# Fitting a helical minibinder to a viral histone-like protein

A phenylalanine projects from a helix in the middle of this site on the viral histone-like protein from Prevotellaceae, with methionines and branched hydrophobic side chains around it. The starting binder, an 88-residue design of three helices, lays its second helix across that ring.

Target sequence: MAIQCTLEKSRTDEKYFARARKTGKVGMKEIAEEIQRNCSATCSDVTLVLTEFMDVIRDHLLNGEEVTVEGFGSFHIRVTSDSVENPADFKKSNIKGVNLNFRQEAKRDAVTWKLTHSLTDNATIEIR

Starting binder: SQRERIRFYAEQFQDLLRAFARDPRSSELYGMAVLMALGFEVVALHFESRGDEEVARIFRAAVEVAERALREGRLDEEAWDEVLRLAS

The two are predicted to dock like this:
């Protein structure tokens, strides 16, 4: 599983840099369903459950998806690189950082902690 | 033992919450604390669903204190000591 990047031309200096490709978004409902599928109901090992949680999150992030936590914000991968004048000269060694970034919502205190409800609901769409 | 591992995870989370409390405007620390709280909640729900209330209770208690810390920008150390006691 590899981080997909595109080369982008900076409008200010006409040089090329790498940007992580954004492919979509995923919310905690989808992640909870994934964990339920991946963890046996008989799993009695706290470490395995935590590891599965982290693996599911990491896999979505490395696939270029934003992980949205309602009321708190979203996680995404950010790539930093050297800028080069000629895109043909760009090499993987020009990648200088791969970081987990979190964009928080503007109001922290407006959020009731509802993760438990989201993770335990087998949410289906009801048309009302 | 599982209790020793739970206590270790609770201690790691305590350190993260303390770091957050020292710099509550850091998006990075806030995000890391949110992520850890989500992981603890997943564990609580998993163990609750399998009927292991003893384990589930420890993780739920930790999530409650962490949620307040994330909201207030400070860690209630006395409340966290109770989490550690439950994990002992």
């Amino acid at each position: 599983m590899a981080i997909q990047c595109t080369l982008e031309k900076s409008r200010t200096d006409e040089k090329y840099f790498a940007r992580a490709r954004k492919t979509g978004k995923v919310g905690m409902k989808e992640i909870a369903e994934e964990i339920q599928r991946n963890c046996s109901a008989t799993c009695s090992d706290v470490t395995l459950v935590l590891t599965e949680f982290m693996d599911v999150i990491r896999d979505h992030l490395l696939n270029g998806e934003e992980v949205t936590v309602e009321g708190f914000g979203s996680f995404h991968i950010r790539v930093t690189s050297d800028s080069v004048e000629n895109p043909a000269d760009f090499k993987k060694s020009n990648i200088k950082g791969v970081n987990l970034n979190f964009r928080q919502e503007a109001k922290r205190d407006a959020v009731t902690w509802k993760l438990t409800h989201s993770l335990t609901d087998n949410a289906t769409i009801e048309i009302r | 033992s599982q209790r020793e591992r739970i206590r270790f995870y609770a201690e790691q989370f305590q350190d993260l919450l303390r770091a957050f409390a020292r710099d509550p405007r850091s998006s990075e620390l806030y995000g890391m604390a949110v992520l850890m709280a989500l992981g603890f909640e997943v564990v609580a729900l998993h163990f609750e669903s399998r009927g292991d209330e003893e384990v589930a209770r420890i993780f739920r208690a930790a999530v409650e204190v962490a949620e307040r810390a994330l909201r207030e920008g400070r860690l209630d150390e006395e409340a966290w000591d109770e989490v550690l006691r439950l994990a002992s």

All structures and outcomes here come from computation, and none from experiment. Each candidate is made from the current lead, meaning the best design so far, and compared with it. Substitutions are always in the binder.

## Helix 2 and the patch around target F53

When L35V and R50T are applied, predicted binding weakens sharply. Binder L35 rests against target F53, M54 and F75, while binder R50, farther along helix 2, hydrogen-bonds to the backbone of target C43. Both replacements are shorter and may fall short of those partners, but the candidate has no reliable placement in which to check this. The starting design stays.

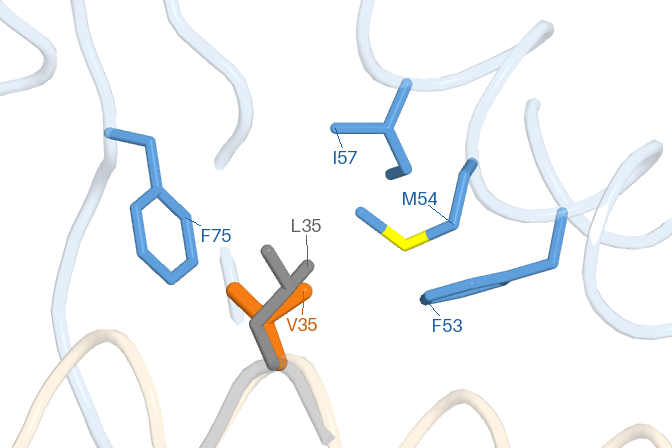
L35V overlaid on the earlier pose, with the old side chain gray, the new one orange, and target F53, M54, I57 and F75 blue. Only one of the repeated predictions is pictured each time, with dashes for its possible hydrogen bonds; the text counts only contacts that most of the models share.

The V42A and F59H candidate is expected to bind far less tightly than the current lead and is dropped. Binder V42 in helix 2 touches target I35 and F53, and binder F59 in helix 3 covers target V46. No convincing complex emerges, possibly because trimming one side chain and making the other more polar costs hydrophobic packing.

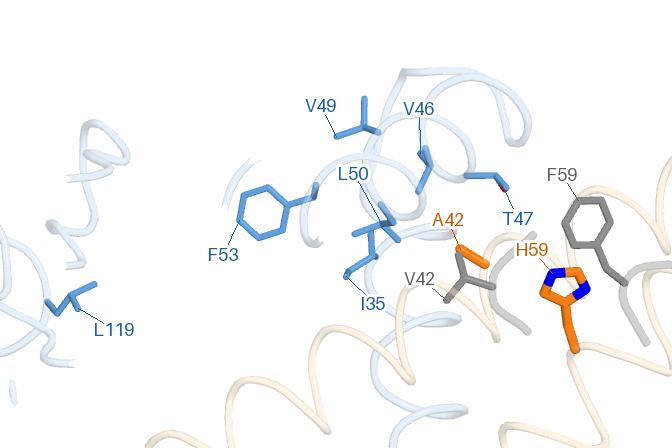
V42A and F59H with target I35, V46 and F53.

The L38M variant gains predicted affinity and becomes the current lead. Leucine at this helix 2 position meets target M28, F53 and V69, and methionine keeps them while reaching target V67. Its longer, unbranched chain probably follows the hydrophobic surface more easily. Binder E41 also picks up target M28, and binder H46 picks up target C39.

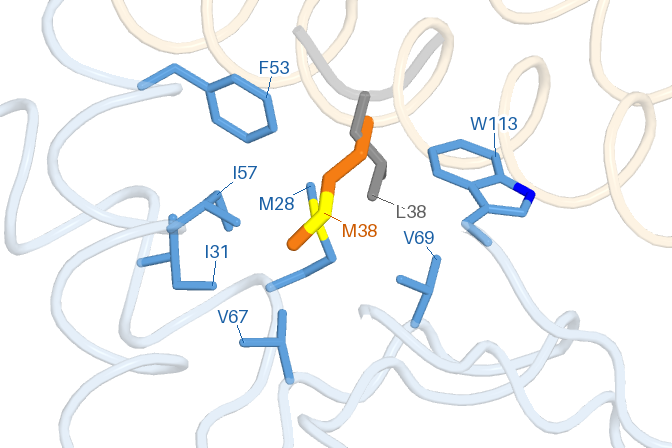
L38M among target M28, F53, V67 and V69.

Per the model, V43F with L45Y probably impairs recognition severely, so the lead stands. Both are in helix 2, where binder V43 nestles among target V46, V49 and L50 and binder L45 only grazes target A32 and Q36. A ring might crowd the valine's space, though the candidate's position is too uncertain to blame either substitution.

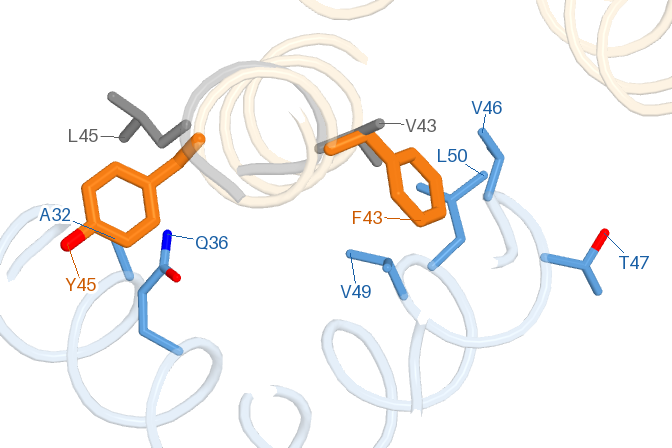
V43F and L45Y overlaid on the earlier pose, near target A32, Q36, V46, V49 and L50.

The M38V and H46F variant is predicted to bind less strongly and is set aside. Valine loses target V67 and meets target W113 instead. Farther along helix 2, phenylalanine retains the histidine's contacts with target C39 and V49 but cannot make its hydrogen bond to the target C43 backbone. Either loss could matter.

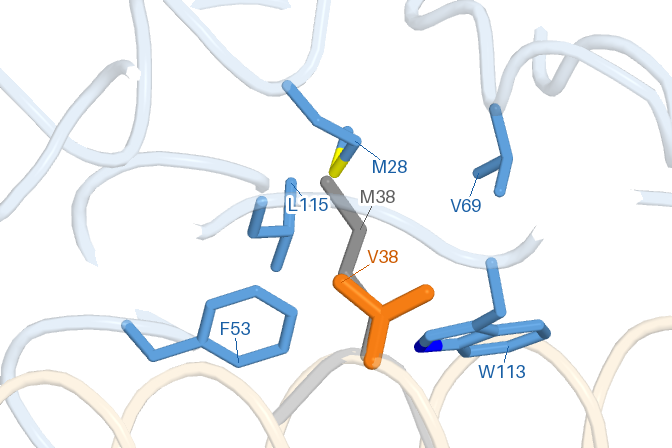
M38V with target M28, F53, V69 and W113.

When G39W is applied, predicted binding stays about the same, and the lead keeps its glycine. That helix 2 residue hardly reaches target L50 and F53, whereas tryptophan lies against both. There seems to be room for a large ring, but added contact does not automatically bring a benefit.

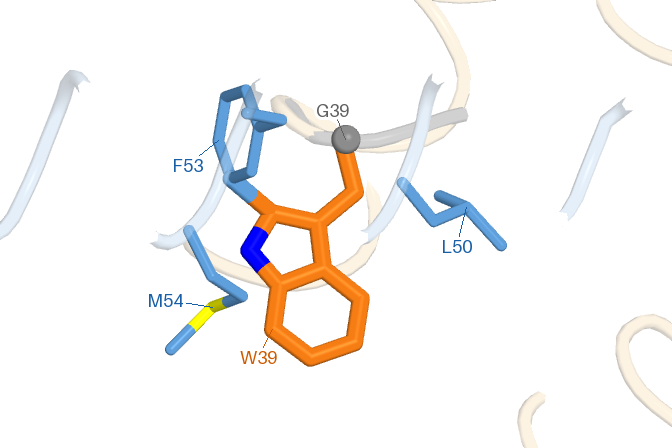
G39W beside target L50, F53 and M54.

Taken together, G39K and E67Q are expected to bind the target far less tightly, and neither is kept. Lysine would put a charge beside nonpolar target L50 and F53, while glutamine alters a helix 3 residue touching target F72. Burying the charge is a plausible cost, but there is no dependable bound structure to support that inference.

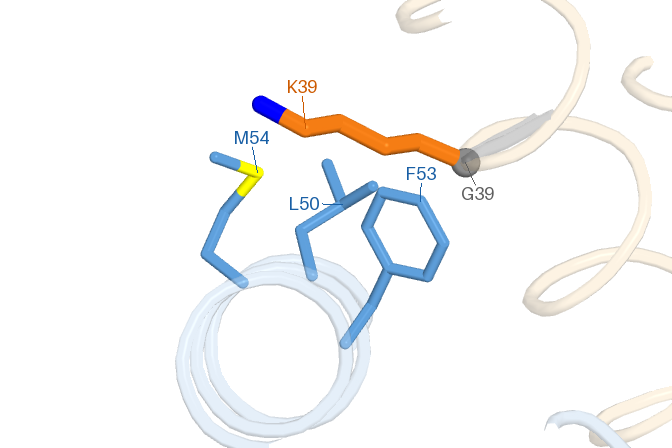
G39K overlaid on the earlier pose, beside target L50, F53 and M54.

## Around target V46

The Q2E and G39E variant suffers a large loss of predicted affinity and is discarded. In the lead, binder Q2 in helix 1 hydrogen-bonds to the backbone of target V46. Glutamate lacks glutamine's side-chain donor, and at binder position 39 it would face hydrophobic surface. Either could explain why the candidate finds no settled position.

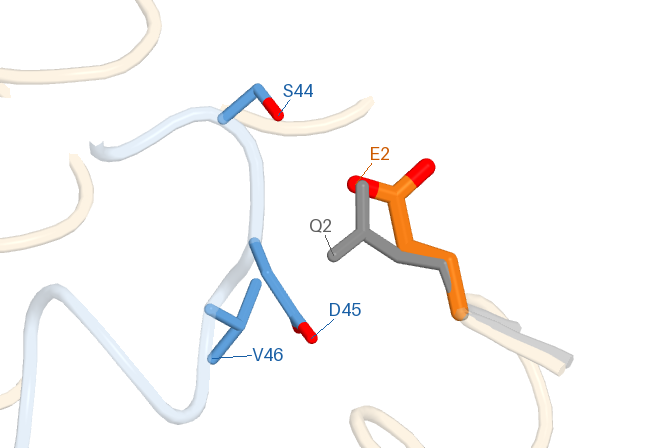
Q2E overlaid on the earlier pose, near target S44, D45 and V46.

Per the model, F47L probably impairs recognition, so phenylalanine stays. Its ring, late in helix 2, spans target S44, V46 and V49, whereas leucine makes no consistent contact. Binder Q2 also loses its hydrogen bond to the target V46 backbone. This single substitution suggests that the position needs the ring's reach as well as its hydrophobicity.

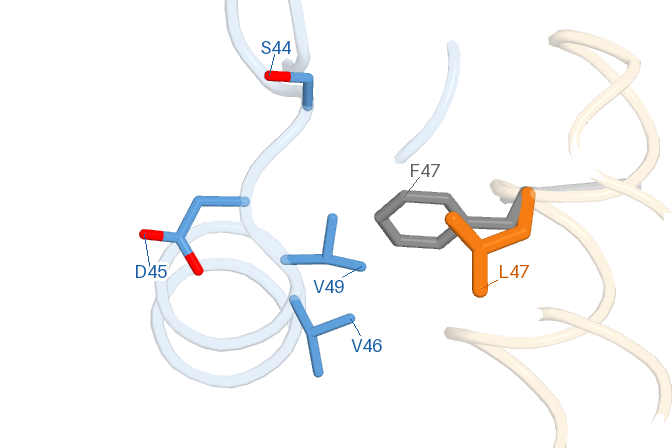
F47L with target S44, V46 and V49.

## The target's strands

The V34E and L35F variant is computed to bind far less strongly and goes no further. On helix 2, binder V34 sits among target V69, F72, F75 and F102, and binder L35 meets target F53, M54, F75 and W113. A carboxylate would probably be poorly hydrated there, and the larger neighbor may add strain, but the candidate cannot be placed with confidence.

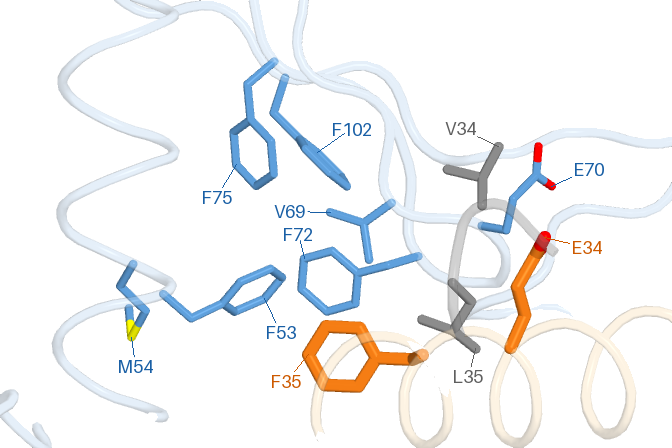
V34E and L35F among target F53, M54, V69, F72, F75 and F102.

When A37M and E67D are applied, modelled binding strengthens, and both pass into the current lead. Binder A37 in helix 2 has no lasting contact, but methionine reaches target F72. Meanwhile, the shorter aspartate in helix 3 draws back from that ring, and binder S27 gains a hydrogen bond to target Q104. A nonpolar neighbor may suit target F72 better than an acidic one, though the credit belongs to the pair.

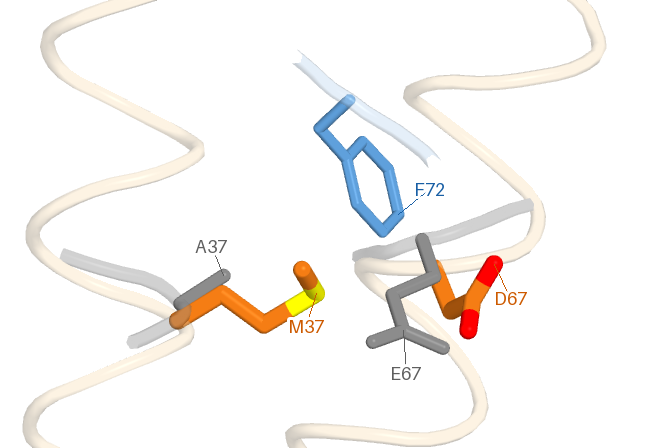
A37M and E67D around target F72.

The S27H and E28P candidate is expected to bind much less tightly than the current lead, which stays. Near the start of helix 2, binder S27 bonds to target Q104 and touches target V111, while binder E28 leans on target W113. Histidine may not fit the serine's space, and proline could reshape the helix's opening turn. With no clear binding arrangement, both remain guesses.

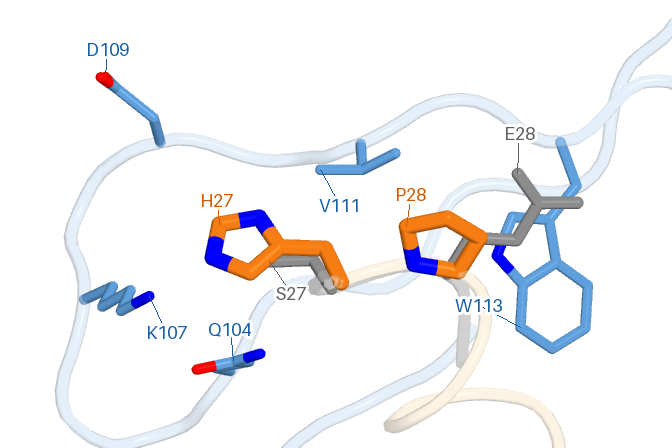
S27H and E28P overlaid on the earlier pose, near target Q104, V111 and W113.

## The two ends of the interface

The Y9N and R50L variant loses a great deal of predicted affinity and is rejected. Binder Y9 in helix 1 covers target V46, T47 and L50 and hydrogen-bonds to that threonine. Binder R50 bonds to the backbone of target A41 and C43. Neither replacement holds a steady contact, presumably because asparagine is too short and leucine has no side-chain donor. At the far end, binder S27 and E28 lose their contacts too.

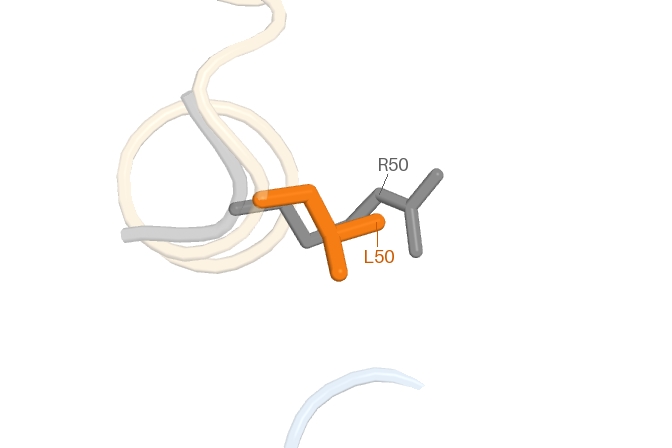
R50L, with no target residue near enough to be drawn.

Per the model, S27H with F47E probably damages recognition badly, leaving no trustworthy complex and the lead unchanged. The pair removes the serine that bonds to target Q104 and puts a charge in place of the ring over target S44 and V46. F47L already suggests that this ring matters, so histidine's own effect remains unknown.

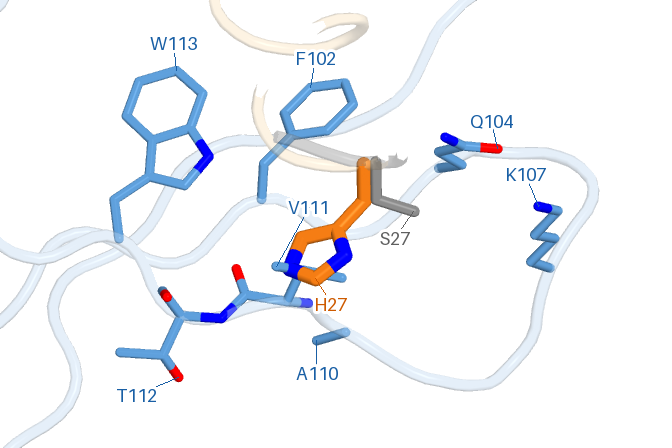
S27H overlaid on the earlier pose, near target Q104, K107 and V111.

The R25D and G31N variant is predicted to bind far less strongly and is dropped. Binder R25 lies in a loop with no regular target partner, while binder G31 in helix 2 skims target F75, F102 and W113. Asparagine might force a polar group between those rings, although no credible bound structure is available to show it.

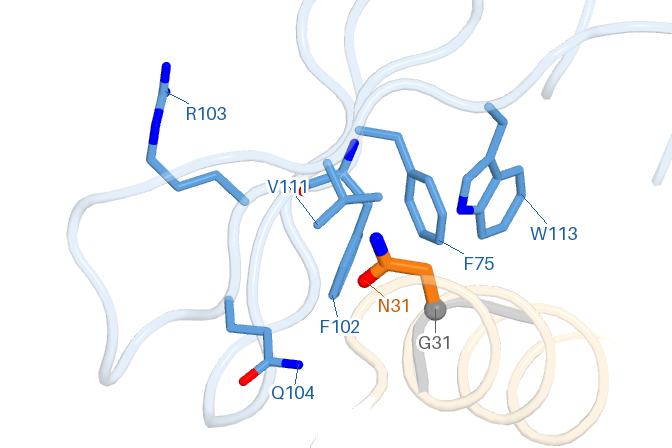
G31N overlaid on the earlier pose, among target F75, F102 and W113.

## From the target's helices to F72

When R5H and G39I are applied, computed binding weakens greatly, so neither is carried forward. Histidine in helix 1 turns a glancing contact with target T47 into a hydrogen bond, and isoleucine does meet target F53, which glycine only brushes. However, binder Y9 loses its packing against target T47, and binder S27 lets go of target Q104 and V111. The binder may shift, but bulk alone is a poor explanation, since position 39 tolerates tryptophan.

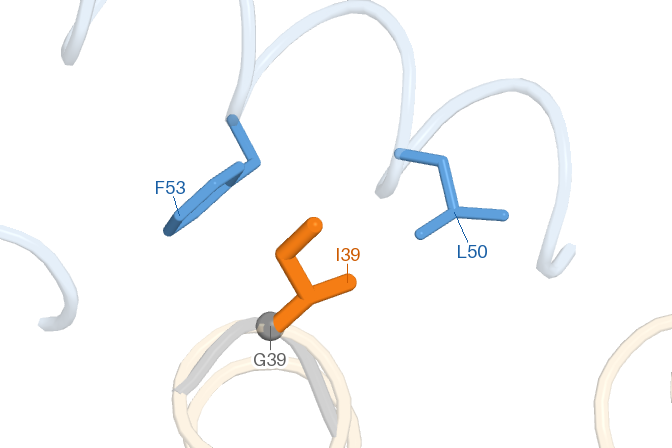
G39I beside target L50 and F53.

The L35F and M38L candidate is expected to bind less tightly than the current lead and is not kept. Phenylalanine adds target I57 and F75 to the existing contact with target F53, and leucine retains methionine's partners, target M28, F53 and V69. These local contacts do not explain the decline. It may reflect the hydrogen bonds lost by binder Q2 and S27, and it agrees with the earlier preference for methionine.

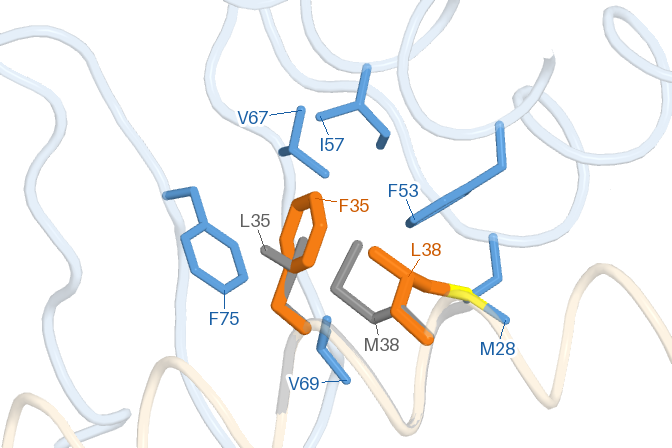
L35F and M38L among target M28, F53, I57, V69 and F75.

The E28K and L35Q variant loses much of its predicted affinity, and the lead holds. Lysine reverses a charge beside target W113, while glutamine puts a polar amide where leucine meets target F53. The latter seems a poor chemical match, but the pair yields no well-defined complex and the effects cannot be separated.

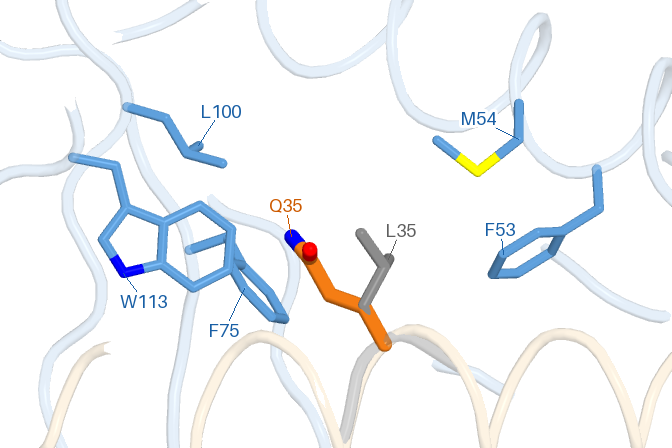
L35Q overlaid on the earlier pose, near target F53, M54 and F75.

Per the model, Y30F with V65T probably enhances recognition, making this candidate the current lead. In helix 2, phenylalanine keeps tyrosine's contacts with target F72, F102 and Q104. Binder position 65 in helix 3 has no steady target contact before or after, and binder R71 newly touches target F72. Shedding a hydroxyl may suit the aromatic patch, but the contacts do not reveal which substitution helps.

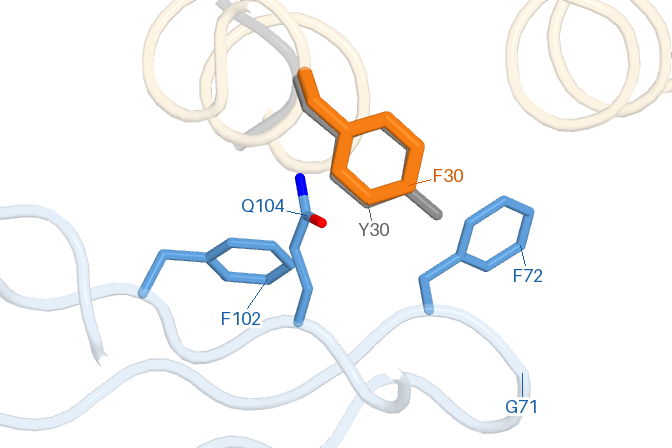
Y30F with target G71, F72, F102 and Q104.

## The whole interface

The best design overall carries Y30F, A37M, L38M, V65T and E67D. It is predicted to bind far better than the starting design, with a confidently modelled interface.

Final binder: SQRERIRFYAEQFQDLLRAFARDPRSSELFGMAVLMMMGFEVVALHFESRGDEEVARIFRAAVETADRALREGRLDEEAWDEVLRLAS

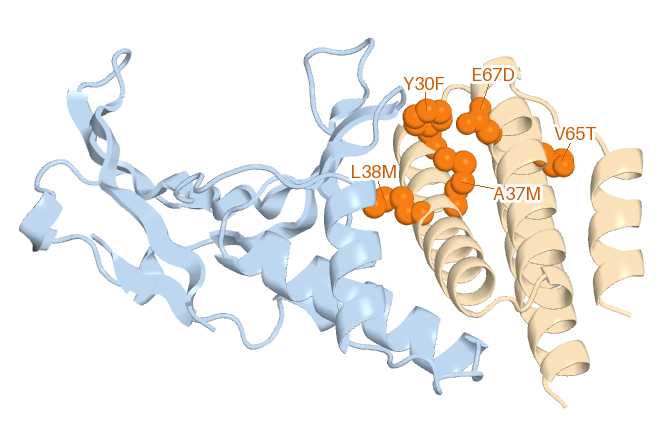
The final complex, with the target pale blue, the binder pale orange, and side chains that differ from the start as orange spheres.

The predictions favor a hydrophobic face on helix 2. Binder V34, L35, M38, V42 and V43 cover target F53 and the surrounding nonpolar surface, and flexible methionine at position 38 is the only gain traced to a single substitution. Binder F30 and M37 give target F72 nonpolar partners, though each is supported only as part of a pair.

Around target V46, the favored design keeps aromatic side chains at binder positions 47 and 9, with the clearer evidence for 47. It also keeps binder Q2, H46 and R50 to hydrogen-bond with the target backbone, and small, polar binder S27 at the opposite end, where it bonds to target K107 in the final complex.

Mostly on the evidence of paired substitutions, the predictions argue against charged or polar groups at binder positions 31, 34, 35 and 39, against shrinking 35 or 42, and against enlarging 43. They favor keeping the hydrogen bonds at the edges over trading them for extra packing in the center.